Interviewer: The target is a phosphotyrosine protein phosphatase I domain-containing protein from Bacillaceae: MDKKNILVVCTGNTCRSPLAEAYLKKYGSEHVNVKSAGVSAAYGHAISNGSKKVLEKEGIELNHASQPLSEELIQWADEVLTMSSTHKQIVEERYPHQNVSTLQEAAGKEGHDIQDPFGGTDEEYEQTAKMIKKAVKDFLRQS

The starting binder is a nanobody: DVQLQASGGGSVQAGGSLRLSCVASQNIESFRSMGWYRQVPGSQRERVALINRSGPKYAGSVEGRFTISRDNAKNSIYLQMNNLKPEDSAVYYCRADGLHTYWGQGTQVTVSS

How does it sit on the target?

Designer: It has no reliable modelled position. Every structure and binding effect here is a computer's prediction rather than a measurement. Residues are numbered sequentially along each chain, not by an antibody scheme.

Interviewer: Does T101P, in the binder's CDR3, weaken or strengthen the association?

Designer: It is predicted to strengthen it, and becomes the current lead. The binder now settles into place, with P101 against target D2 and K4. Proline restricts the backbone, which may steady the loop.

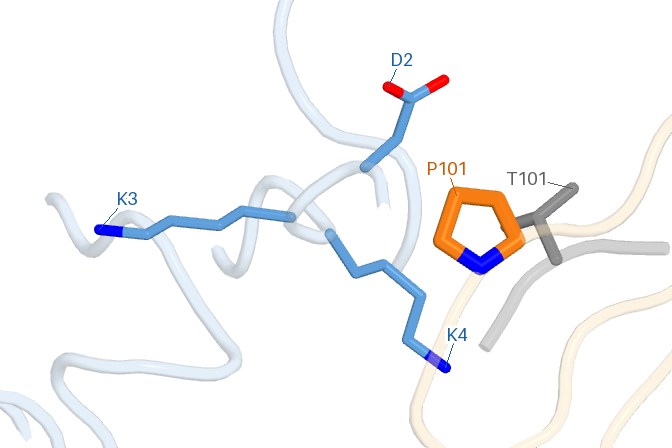
T101P beside target D2, K3 and K4, with the old side chain gray, the new one orange and target residues blue. Dashes in these pictures mark polar contacts in a single prediction; a bond that most other predictions lack is treated as absent in the text.

Interviewer: Does the CDR2 mutant Y58S bind more tightly than the current lead?

Designer: No, about as tightly in the prediction, so the lead stays. Y58 only grazes target P96 and H97, while serine's backbone hydrogen-bonds to H97. Binder K57 gains a hydrogen bond to target Q98 but loses its salt bridge to E92, and binder R47 and S54 lose hydrogen bonds. The aromatic ring seems dispensable.

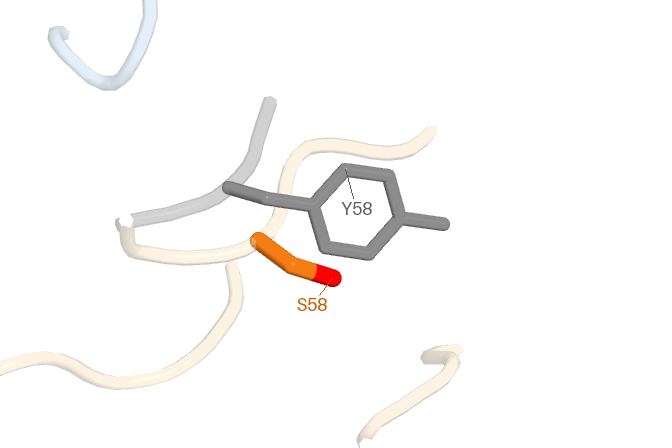
Y58S, with no target residue near enough to be drawn.

Interviewer: What is the expected outcome of L99I, in CDR3?

Designer: Probably unchanged binding, and it isn't kept. Both side chains nestle against target H31, F139 and L140. Isoleucine adds a backbone hydrogen bond with target S143, while contacts around A77 and D78 reshuffle. This largely hydrophobic patch apparently accepts either shape.

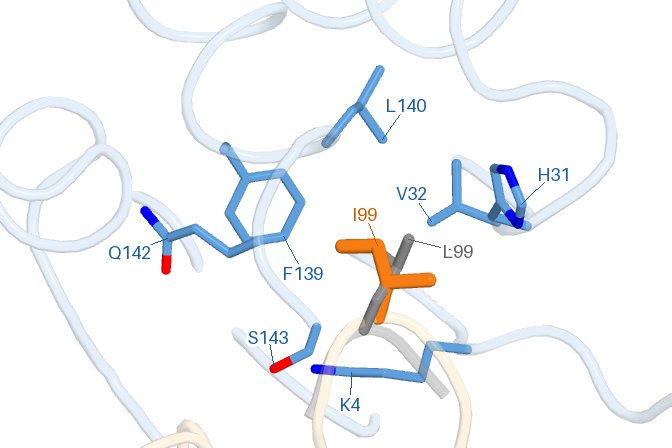
L99I among target K4, H31, V32, F139 and L140.

Interviewer: What happens to binding with G98N, next door?

Designer: Predicted binding hardly moves, so glycine stays. Asparagine keeps the backbone hydrogen bond to target K4 and also rests against S143. There is room for a side chain, though this one brings no evident benefit.

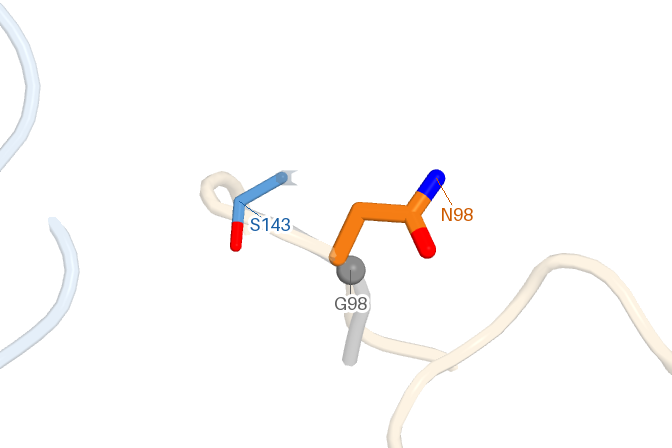
G98N beside target S143.

Interviewer: Does H100G, also in CDR3, outperform the current lead?

Designer: No, it is predicted to underperform badly. H100 lies against target M1 and H31, hydrogen-bonding to H31 and the backbone of D2. With glycine, the binder has no dependable placement. Losing the side chain and loosening the loop could both contribute.

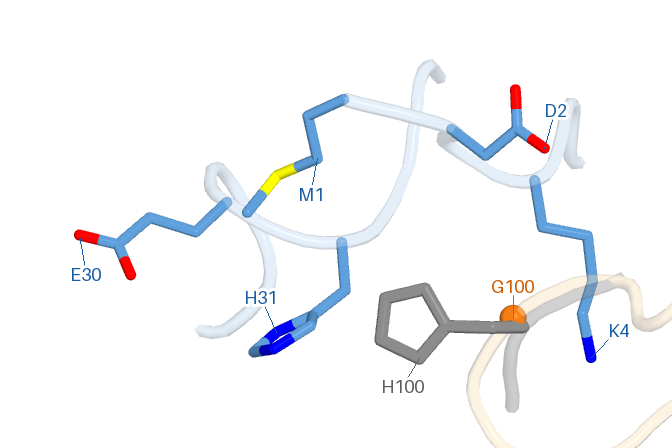
H100G near target M1, D2 and H31.

Interviewer: Is S54N/G98S, spanning CDR2 and CDR3, a gain or a loss?

Designer: A predicted loss. In the lead, S54 hydrogen-bonds to target K88, and G98's backbone to target K4. The mutant's position is uncertain, and with both substitutions made together, neither can be singled out.

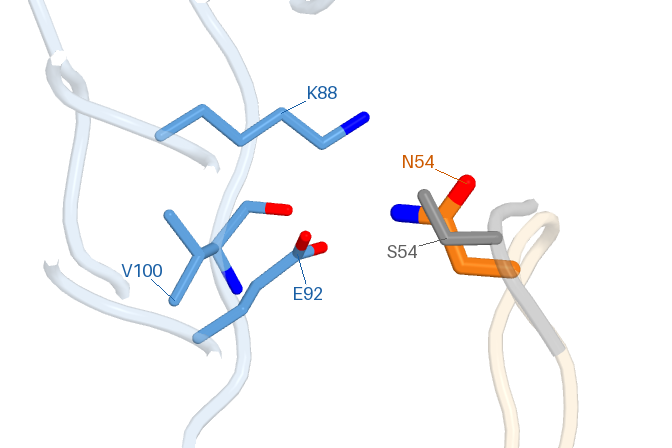
S54N near target K88, E92 and V100.

Interviewer: Does Y102F, in CDR3, strengthen or weaken the association?

Designer: Neither, by prediction, and tyrosine stays. Neither ring makes lasting contact with the target, so removing the hydroxyl presumably costs the interface little.

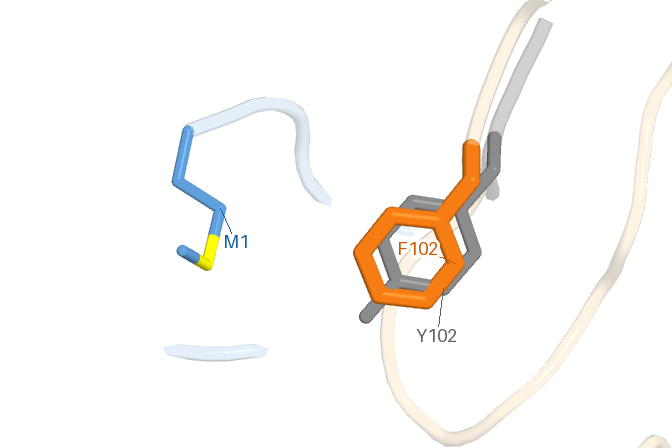
Y102F with target M1.

Interviewer: Does A59S/H100L, again in CDR2 and CDR3, bind more tightly?

Designer: No, less tightly as modelled, with no well-defined pose. A59 only brushes target H97, whereas H100 has packing and side-chain hydrogen bonding at target M1, D2 and H31. Leucine cannot supply such bonds, which makes it a suspect, but the serine may also matter.

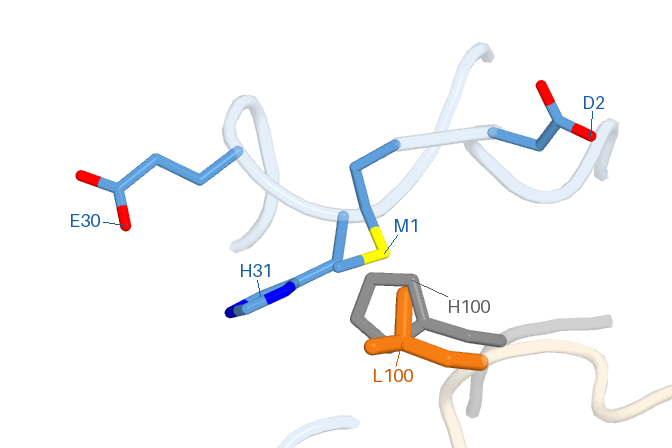
H100L near target M1, D2 and H31.

Interviewer: What should we expect from Y58L/G98R, in the same two loops?

Designer: Probably improved binding, and both substitutions join the current lead. L58, like tyrosine, just skims target H97. R98 keeps the backbone bond to target K4 and leans on S143. Binder D97 gains a salt bridge with K4, while binder S33 loses its hydrogen bond to target N99. The new ion pair may help, but neither substitution can be credited alone.

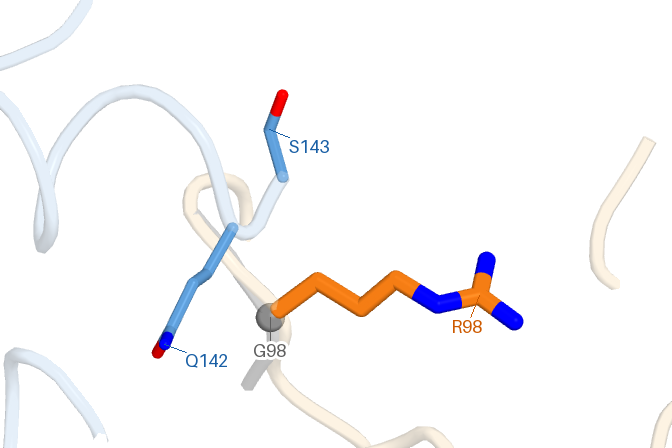
G98R beside target Q142 and S143.

Interviewer: What happens if we go with K57H, in CDR2?

Designer: Predicted binding gets weaker. Both residues lie against target H97, but only lysine forms a salt bridge with E92. Histidine is shorter and mostly uncharged, so reach and positive charge appear to matter here.

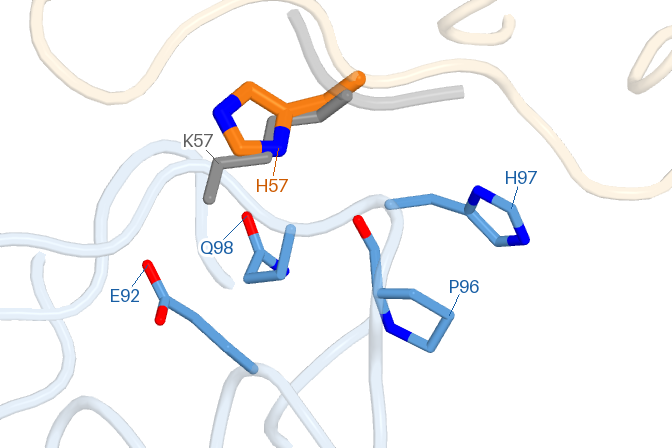
K57H near target E92, P96 and H97.

Interviewer: Does P101M, in CDR3, outperform the current lead?

Designer: Yes, by a wide predicted margin, and it takes over. Proline by now touches only target D2, while the longer, flexible methionine lies against K4 and D78. Binder S33 regains its bond to target N99, and framework R47 engages target H97 and Q98. Some contacts go, including binder H100's bond to D2 and R32's to A106. Methionine seems to seat the whole binder better.

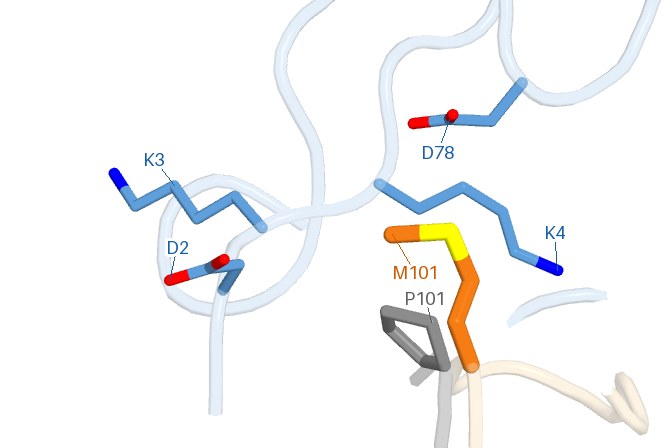
P101M among target D2, K3, K4 and D78.

Interviewer: Is R98F, in CDR3, a gain or a loss?

Designer: Seemingly a heavy loss, with the binder no longer reliably placed. R98 bonds through its backbone to target K4 and rests on S143. Since glycine and asparagine are accommodated, a rigid, nonpolar ring may be a poor match beside the target's polar chain end.

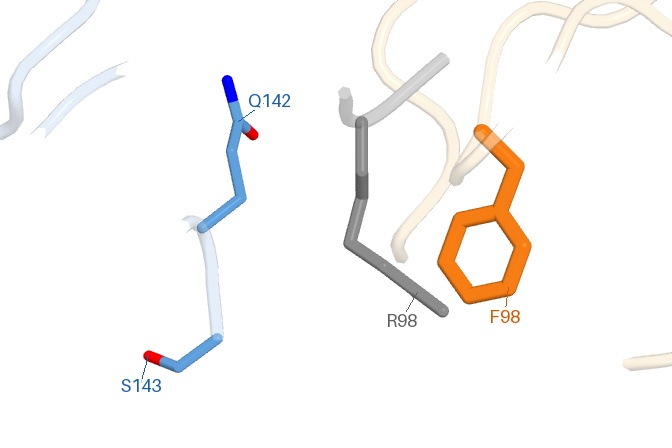
R98F beside target Q142 and S143.

Interviewer: Does S54R, in CDR2, weaken or strengthen the association?

Designer: It sharply weakens it in the prediction. Serine hydrogen-bonds to target K88. Arginine reaches E92 for a salt bridge, but brings its positive charge close to K88's. Binder S33 and R47 also lose their hold on target H97, Q98 and N99, although hydrogen bonds appear elsewhere. Repulsion and bulk plausibly outweigh the new bridge.

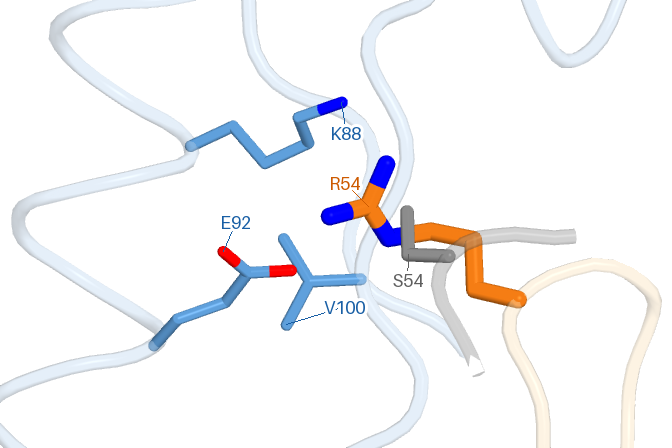
S54R near target K88, E92 and V100.

Interviewer: Does R32V, in CDR1, bind more tightly?

Designer: No, far less tightly by prediction, and its pose is unresolved. Despite sitting near the positive target K4, R32 forms a salt bridge with E79 and packs against A106 and F139. Valine has neither the charge nor the length to do both jobs.

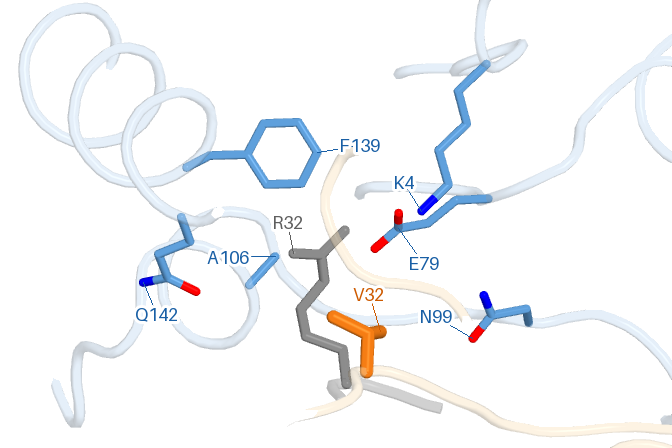
R32V among target K4, E79, A106 and F139.

Interviewer: What is the expected outcome of A59Y, in CDR2?

Designer: Probably much diminished binding. Alanine grazes target H97, and tyrosine only grazes H97 and Q98. Binder M101 picks up target K3, but S33 and R47 lose their contacts with the target's H97 to N99 loop. The large ring may nudge the binder away from that loop.

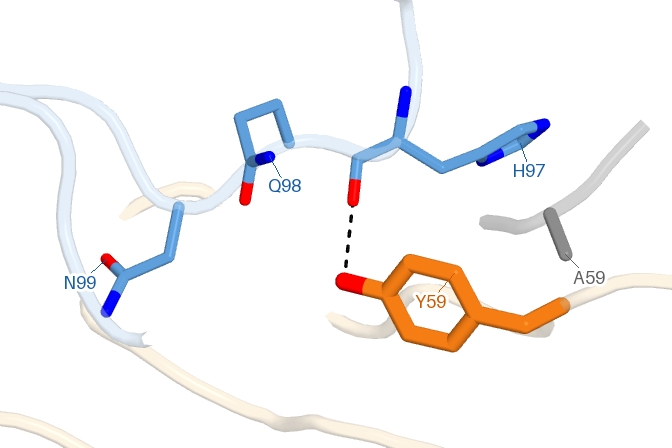
A59Y near target H97, Q98 and N99.

Interviewer: What happens with M101R, in CDR3?

Designer: Predicted binding falls steeply. Arginine keeps the packing on target D78 and adds a salt bridge to it, but gives up methionine's contact with K4. Binder R95 and R47 lose backbone-directed hydrogen bonds to target D78 and H97, respectively. An uncharged chain may better suit a spot flanked by both charges.

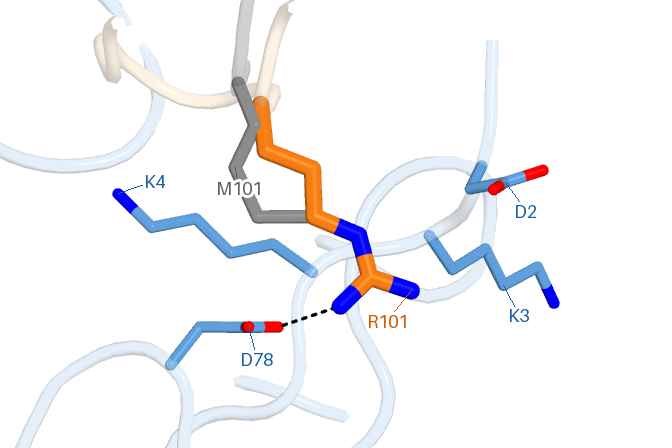
M101R among target D2, K3, K4 and D78.

Interviewer: Does H100S, in CDR3, outperform the current lead?

Designer: No, it underperforms in the model. Histidine sits against target M1 and H31, while serine makes only glancing contact with M1, K4 and S143. Like glycine, it is probably too small to fill this space.

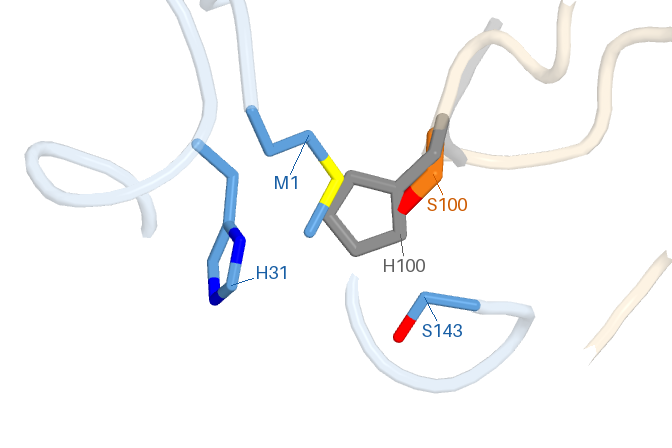
H100S near target M1, H31 and S143.

Interviewer: Is H100R, at the same position, a gain or a loss?

Designer: A predicted gain, and it is kept. Arginine retains target M1, trades H31 for S143, and forms a backbone hydrogen bond with S143. Binder R98 also bonds to S143, while binder L99 shifts its backbone bond from target Q142 to S143 and packs against Q142. The long side chain seems to help CDR3 hold both ends of the target chain.

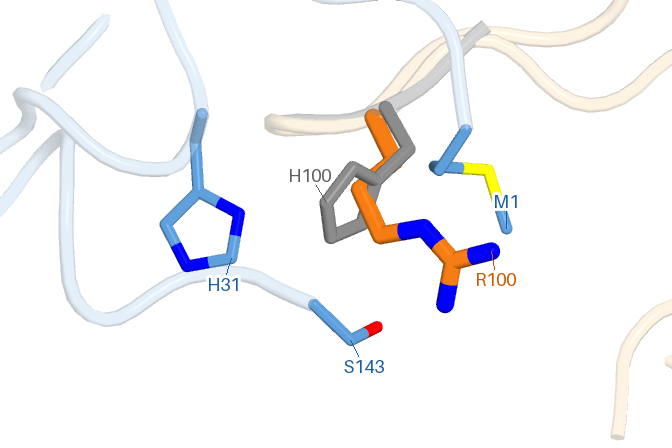
H100R near target M1, H31 and S143.

Interviewer: Which design is best overall?

Designer: The one carrying Y58L/G98R/H100R/T101M, with a confidently modelled interface and far better predicted binding than the start: DVQLQASGGGSVQAGGSLRLSCVASQNIESFRSMGWYRQVPGSQRERVALINRSGPKLAGSVEGRFTISRDNAKNSIYLQMNNLKPEDSAVYYCRADRLRMYWGQGTQVTVSS

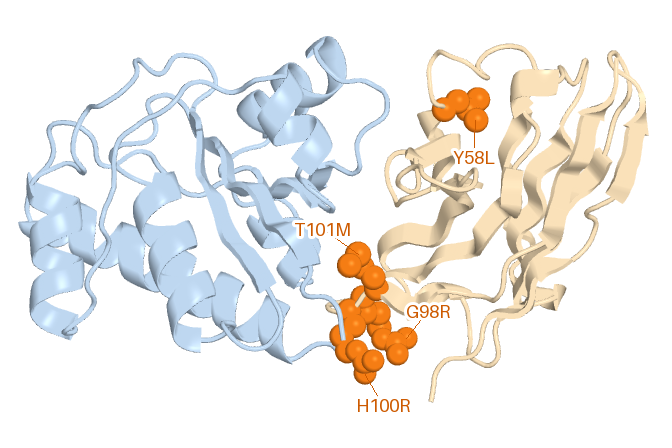
The final complex, with the target pale blue, the binder pale orange and side chains that differ from the start as orange spheres.

Interviewer: What does this target want from a binder?

Designer: The predictions favor a CDR3 that spans the target's two chain ends. That means an aliphatic residue at binder 99 against target H31, F139 and L140, a long polar one such as arginine at 100, and methionine at 101 against K4 and D78. Arginine suits 98, though it arrives with Y58L and its own share is unknown. Binder R32 pairs with target E79 and K57 with E92, and replacing either is unfavorable. The modelled salt bridges from binder R95 to target D78 and D97 to K4 are untested by substitution.

Along the target's H97 to N99 loop, the predictions favor preserving the hydrogen bonds from binder S33, R47 and N52, with small residues nearby at 54 and 59. Positions 58 and 102 tolerate the changes tried. They disfavor aromatic rings at 59 and 98, small residues at 100, and arginine at 54 or 101, where a new salt bridge comes with lost contacts elsewhere.